The target is the transcription repressor NadR from Dialister, possibly just one domain of it: MNGEERREKIAHILKEKQGKVRGSELARQMHVSRQIIVGDMALLKARGLPVVSTPRGYYLTEQGGKGYRKTLVCCHDRRHTAEELEMIISAGGMVHNVSVEHEVYGTLTAGLEIRNRGDIQAFIERMKTKNAPLLSSMSGGIHSHLVETKEKEDMDRVEESLRKAGFLYEDRQVNL

The starting design is a 63-residue minibinder: SRIRLSDFSREDLLEMSEEELKELLREFKRQGNYEDMYILGFFMSSQGYFDTMGDIDFFDENI

The site spans the target's Y105 loop, the strand from T107 to G111, and a neighboring surface from R126 to M138. All structures and binding outcomes here are computed, not measured. Each design mutates the working design, the best binder so far.

## Design 1

Does L5Q+Y49R+F50I make a better binder? Binder L5 rests against target Y105 and hydrogen-bonds to it through the backbone; binder Y49 and F50 have no steady partners.

No, predicted binding is far poorer, with no reliable pose. Polar glutamine may cover the target's tyrosine less well than leucine, though any of the three mutations could be responsible.

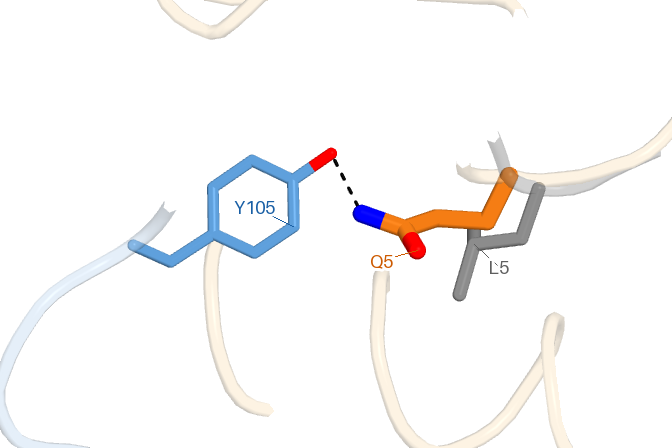
L5Q near target Y105, with the old side chain gray, the new one orange and target residues blue. Dashes in these pictures mark polar contacts in a single prediction; the text follows the consensus of the predictions, so the two can differ.

## Design 2

Is it true that R10L+S46T+I56Q leaves binding about equal? Binder R10 contacts target Y105, S46 hydrogen-bonds to the target backbone at T107 and T109, and I56 nestles against target M127, K130 and A132.

False: predicted binding is far worse, and placement is uncertain. Losing the nonpolar isoleucine or crowding the strand with threonine may contribute.

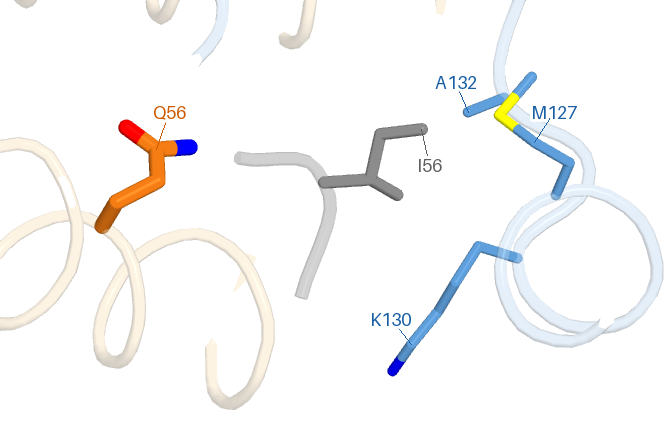
I56Q, overlaid on the earlier pose, near target M127, K130 and A132.

## Design 3

Is Y38M+G48W+F50W good or bad for binding? Binder Y38 lies against target A132 and P133, while G48 and F50 make no lasting contact.

Very bad, by prediction, and no dependable pose emerges. Methionine lacks tyrosine's flat face, and two tryptophans may distort the binder's loop.

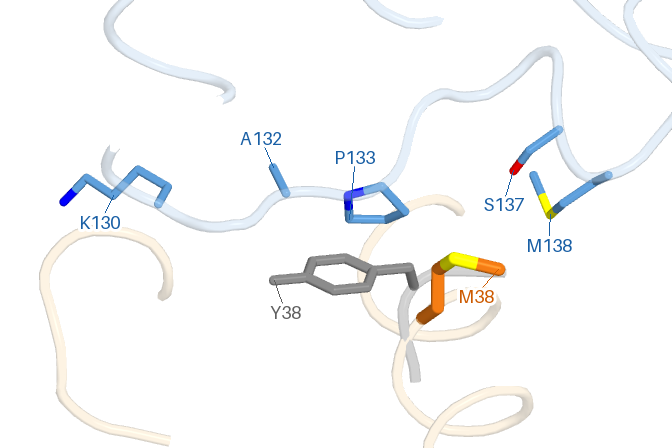
Y38M near target A132, P133 and M138.

## Design 4

What happens to binding with F43Y+S46E? Binder F43 grazes target Y105 and L108, and S46 hydrogen-bonds to the target strand.

It is predicted to fall sharply, with no settled pose. Charged glutamate cannot donate serine's hydrogen bond and may be too long here.

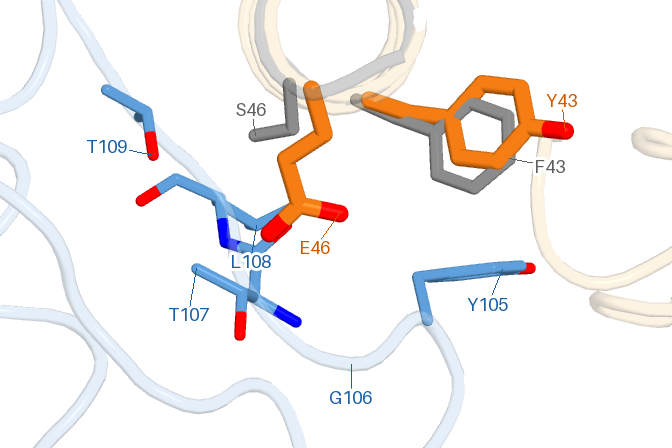
F43Y+S46E, overlaid on the earlier pose, along target Y105 to T109.

## Design 5

Would F42M+M53Y make binding worse or better? Binder F42 sits against target L108, T109, A110 and L135, while M53 touches target G111.

Better, in the prediction, so this becomes the working design. In a shifted pose, M42 keeps its predecessor's partners and adds target M138. Y53 fits against target A110, F123, A132 and L135 and hydrogen-bonds to the backbone of G111 and P133. Tyrosine plausibly suits a nonpolar hollow edged with backbone groups, though the two mutations cannot be credited separately.

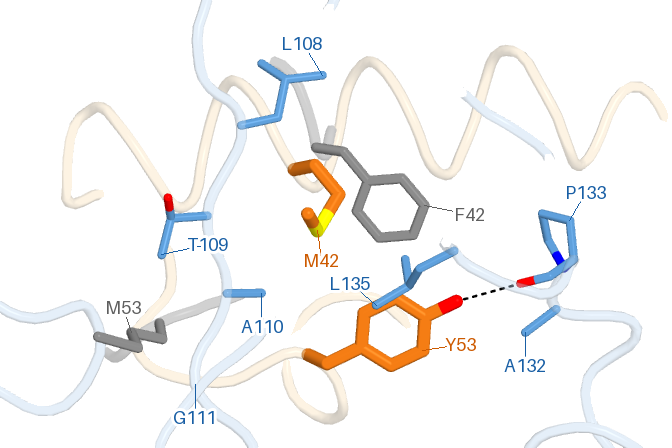
F42M+M53Y near target L108 to G111, P133 and L135.

## Design 6

Does Y49E+T52Y+D57E weaken or strengthen the association? Binder Y49 now hydrogen-bonds to target R34 and Q35, T52 touches target R56, and D57 forms a salt bridge with target R126.

It weakens the modelled association. E49 finds target R22 and S24, and Y52 reaches target A110 and P133, but E57 only brushes target K130. The lost salt bridge and packing lost elsewhere may outweigh these gains.

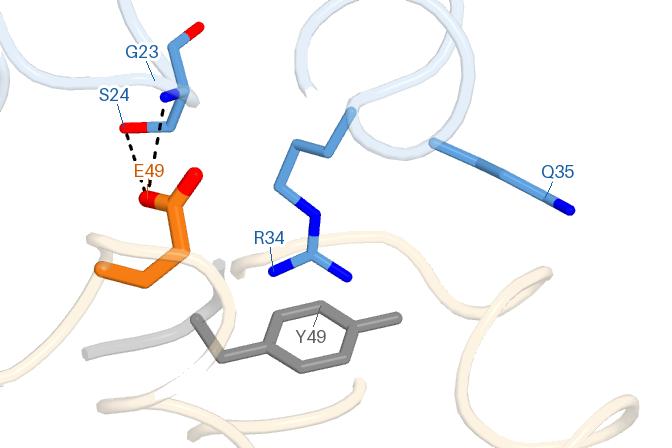
Y49E near target S24, R34 and Q35.

## Design 7

Is D51L+Y53R a better binder than the working design? Binder D51 pairs with target R22, and Y53 occupies the hollow by target F123 and L135.

No, it is predicted to be far poorer. The binder shifts, and neither new residue holds a steady contact. Arginine probably suits the nonpolar hollow poorly, and leucine cannot keep the salt bridge.

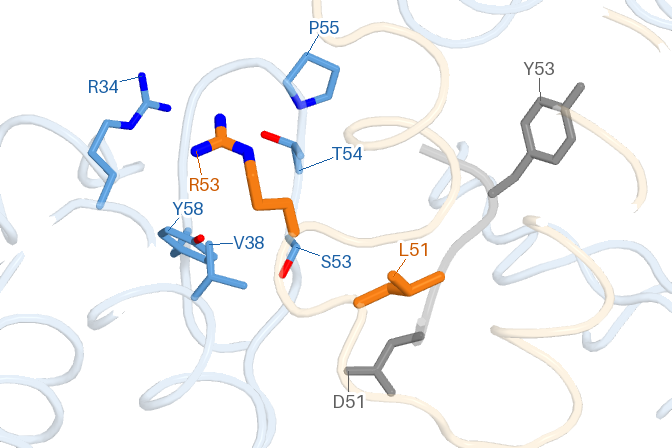
D51L+Y53R near target R34, V38 and P55, with the old binder overlaid on the new pose.

## Design 8

True or false: E35F+M42W+D57N binds about as well as the working design? Binder E35 grazes target P133, M42 lies along the target strand, and D57 pairs with target R126.

False: computed binding is far worse. F35 and W42 both meet target P133 in a shifted pose, but W42 leaves target T109 and A110, and N57 loses the salt bridge. Tryptophan may be too bulky beside the strand.

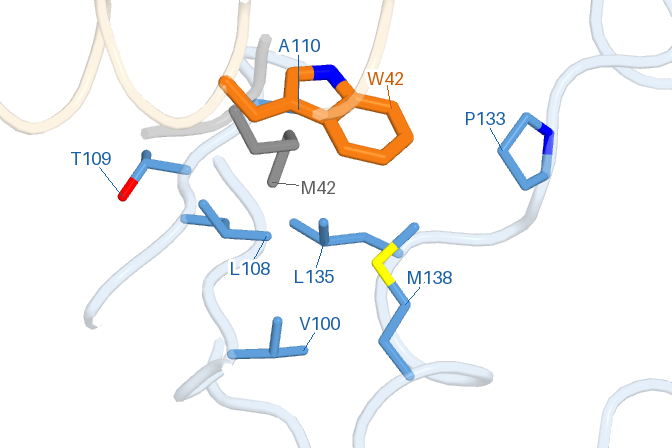
M42W near target L108, P133, L135 and M138.

## Design 9

Is R10M+Y49Q+T52Q good or bad for binding? Binder R10 leans on target Y105, Y49 on target Q35, and T52 on target R56.

Very bad, the prediction says. Three contact points change together, and without a trustworthy pose the cause stays unclear.

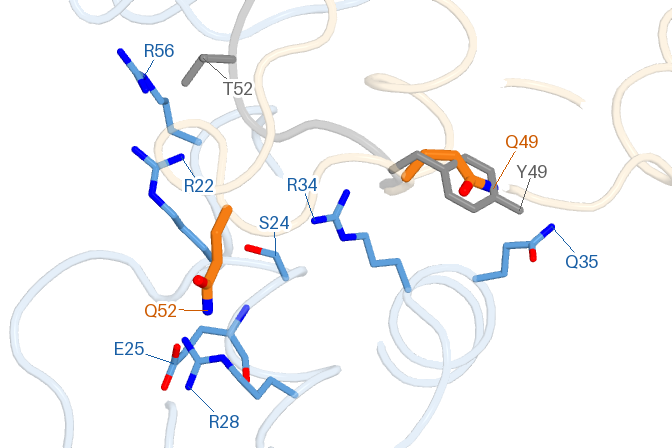
Y49Q+T52Q, overlaid on the earlier pose, near target R34, Q35 and R56.

## Design 10

What does E35F+F50Q+F58H do to binding? The three original residues only skim target P133, R34 and K130, respectively.

Predicted binding drops steeply, and placement is unresolved. Such light contacts do not explain this; perhaps the original phenylalanines support the binder's own fold.

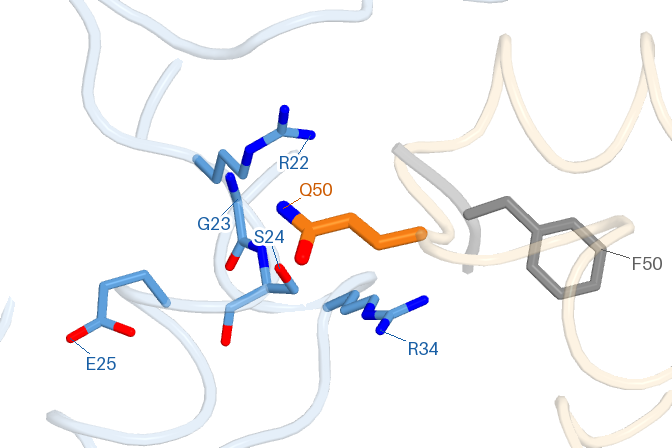
F50Q, overlaid on the earlier pose, near target R22, S24 and R34.

## Design 11

Would F8Y+Y49K+D51N make the binder worse or better? Binder F8 hydrogen-bonds through its backbone to target Y105, Y49 engages target R34 and Q35, and D51 engages target R22 and S24.

Worse, as modelled. Y8 keeps the backbone bond, but the pose moves, K49 has no steady partner, and N51 merely grazes target G111. A more positive loop may be less welcome beside these target arginines.

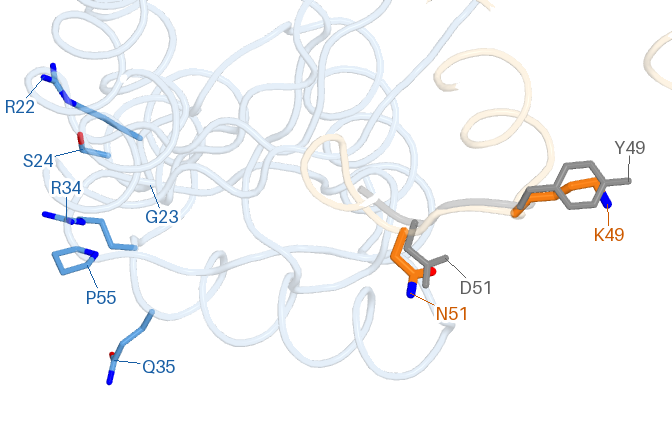
Y49K+D51N near target R22, S24, R34 and Q35.

## Design 12

Does Y49S+G54L weaken or strengthen the association? Binder Y49 hydrogen-bonds to target R34 and Q35, while G54 scarcely reaches target R126.

It greatly weakens the predicted association. The binder shifts, neither new residue finds a steady partner, and binder D57 stops packing against target K130. The tyrosine's contacts appear to be lost without compensation.

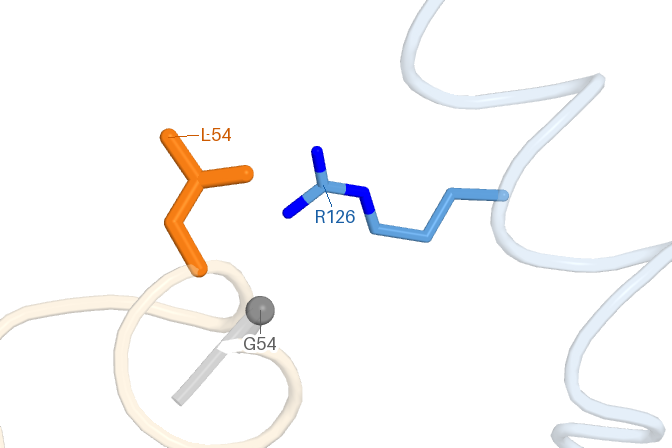
G54L near target R126.

## Design 13

Does S9L+F50W improve on the working design? Binder S9 lightly touches target Y105, as F50 does target R34.

No, expected binding is far poorer. L9 stays marginal, while W50 settles against target S53, T54 and P55. The binder moves, and its I39 and S46 lose contacts with target Y105 and T109, respectively. The new packing may come at the expense of the central interface.

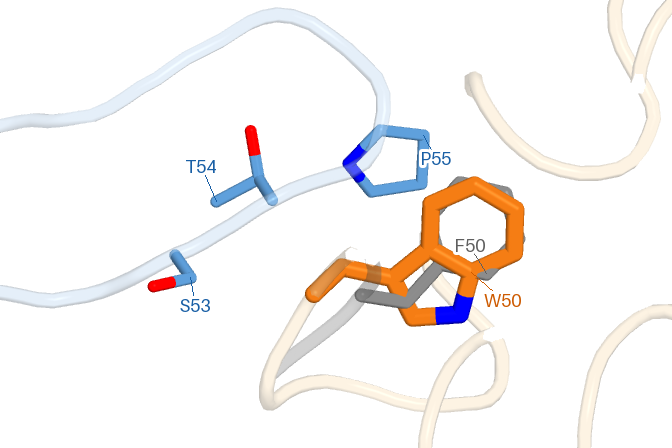
F50W near target S53, T54 and P55, with the old binder overlaid on the new pose.

## Design 14

Is it true that S6T+E35L+F50S is on par with the working design? The original residues just brush target Y105, P133 and R34, respectively.

False: it is predicted to bind far worse, with no convincing pose. The contacts offer little explanation, but every design replacing binder F50 has fared badly, which may point to a structural role.

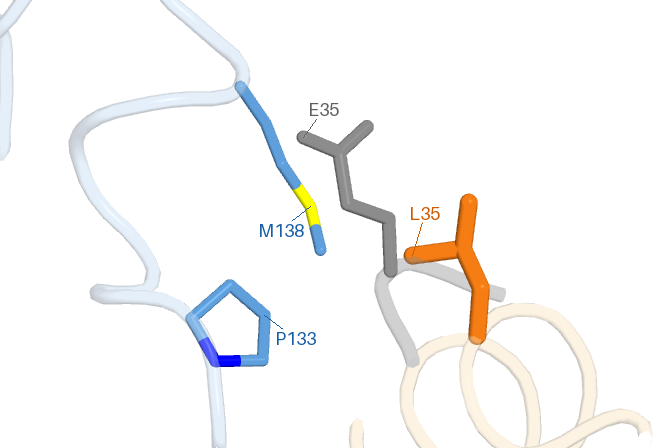
E35L near target P133 and M138.

## Design 15

Is Y49S+G54L+D57V good or bad for binding? Binder Y49 engages target R34 and Q35, G54 grazes target R126, and D57 pairs with that arginine and touches target K130.

Good, by prediction, and it becomes the working design. S49 has no steady partner, but L54 now lies against target F123, R126 and M127, and V57 against target K130 and A132. Only D57V separates this from design 12, so valine makes the difference in this background. Trading the salt bridge for nonpolar contact may let the helix seat its leucine.

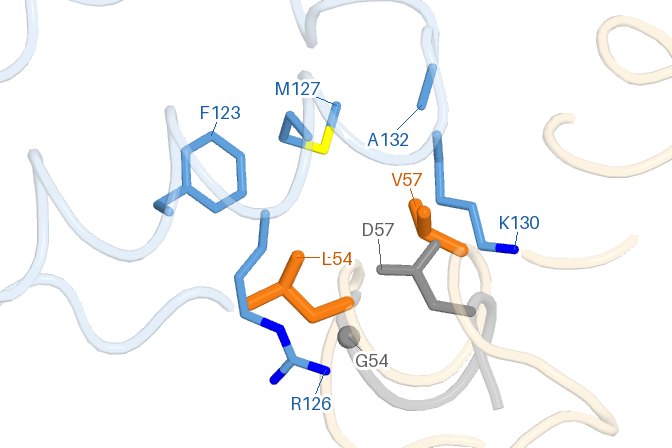
G54L+D57V near target F123, R126, M127, K130 and A132.

## Design 16

What happens to binding with L21Q+S45A+D51R? Binder L21 has no steady partner, S45 hydrogen-bonds to target T109 and touches A110, and D51 now shares a backbone hydrogen bond with target G111.

It is predicted to rise, making this the working design. Q21 hydrogen-bonds to target R56, and A45 still touches target A110. R51 keeps the backbone bond, forms a salt bridge with target E113 and reaches target Q18 and Y59. Binder E18 also gains salt bridges with target K20 and R22. Better charge pairing is a plausible reason, though no mutation is tested alone.

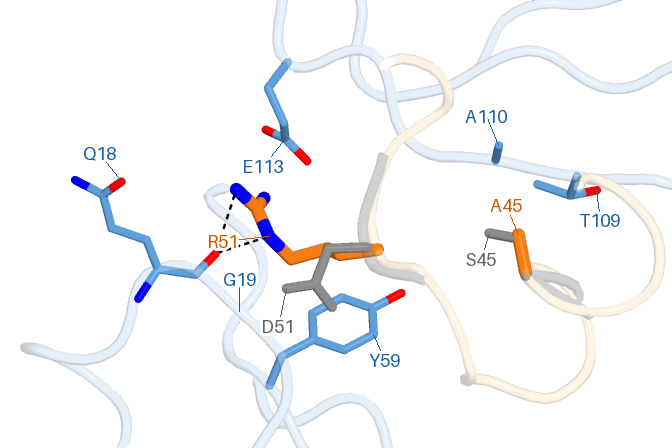
S45A+D51R near target Q18, Y59, A110 and E113, with the old binder overlaid on the new pose.

## Design 17

Would S49Y+R51D+L54G, restoring three starting residues, make binding worse or better? Binder S49 now hydrogen-bonds to target R56, R51 pairs with target E113, and L54 rests on target F123 and R126.

Far worse, as computed, with no reliable placement. Aspartate may repel target E113, and glycine has no side chain to replace leucine's packing.

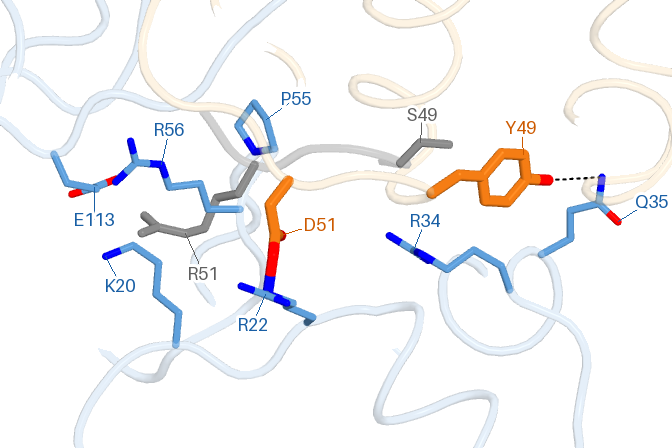
S49Y+R51D near target R22, R56 and E113.

## Design 18

Does R10Y+R51L+V57T weaken or strengthen the association? Binder R10 touches target Y105, R51 engages target Q18, Y59, G111 and E113, and V57 meets target K130 and A132.

It greatly weakens the predicted association, leaving the pose uncertain. Losing R51's salt bridge is a plausible cause, but the other mutations may contribute.

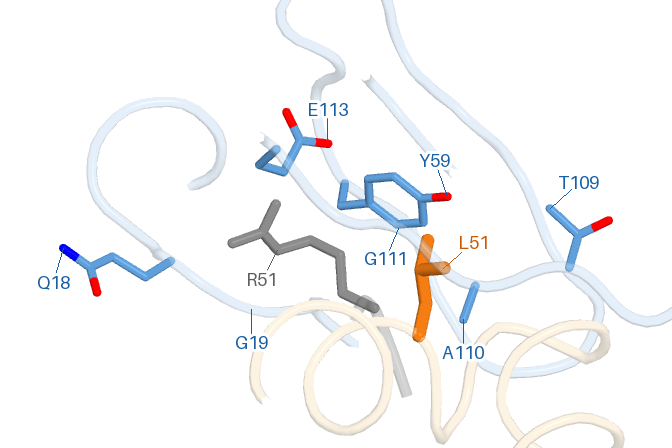
R51L, overlaid on the earlier pose, near target Q18, Y59 and E113.

## What the target wants

The best overall is design 16, which carries L21Q+F42M+S45A+Y49S+D51R+M53Y+G54L+D57V and is predicted to bind far better than the start: SRIRLSDFSREDLLEMSEEEQKELLREFKRQGNYEDMYILGMFMASQGSFRTYLDIVFFDENI

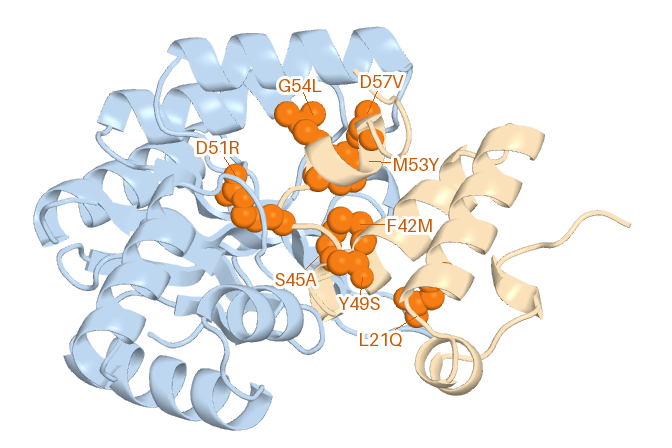
The final complex, with the target pale blue, the binder pale orange and side chains that differ from the start as orange spheres.

The predictions favor a largely nonpolar center. Binder L5, R10, L13 and I39 surround target Y105, a flexible M42 and a small, hydrogen-bonding S46 meet the target strand, and Y38 covers target A132 and P133. Binder Y53 supplies an aromatic ring and hydrogen bonds in the hollow by target F123 and L135, while aliphatic L54 and V57 together cover the adjoining target helix.

At the rim, they favor complementary polar groups: binder R51 with target E113, binder E18 with target K20 and R22, and binder Q21 and S49 with target R56.

They disfavor designs that put arginine at binder position 53 or tryptophan at 42, replace S46 or F50, or introduce L54 while keeping D57. Because these mutations come in groups, each warning is tentative.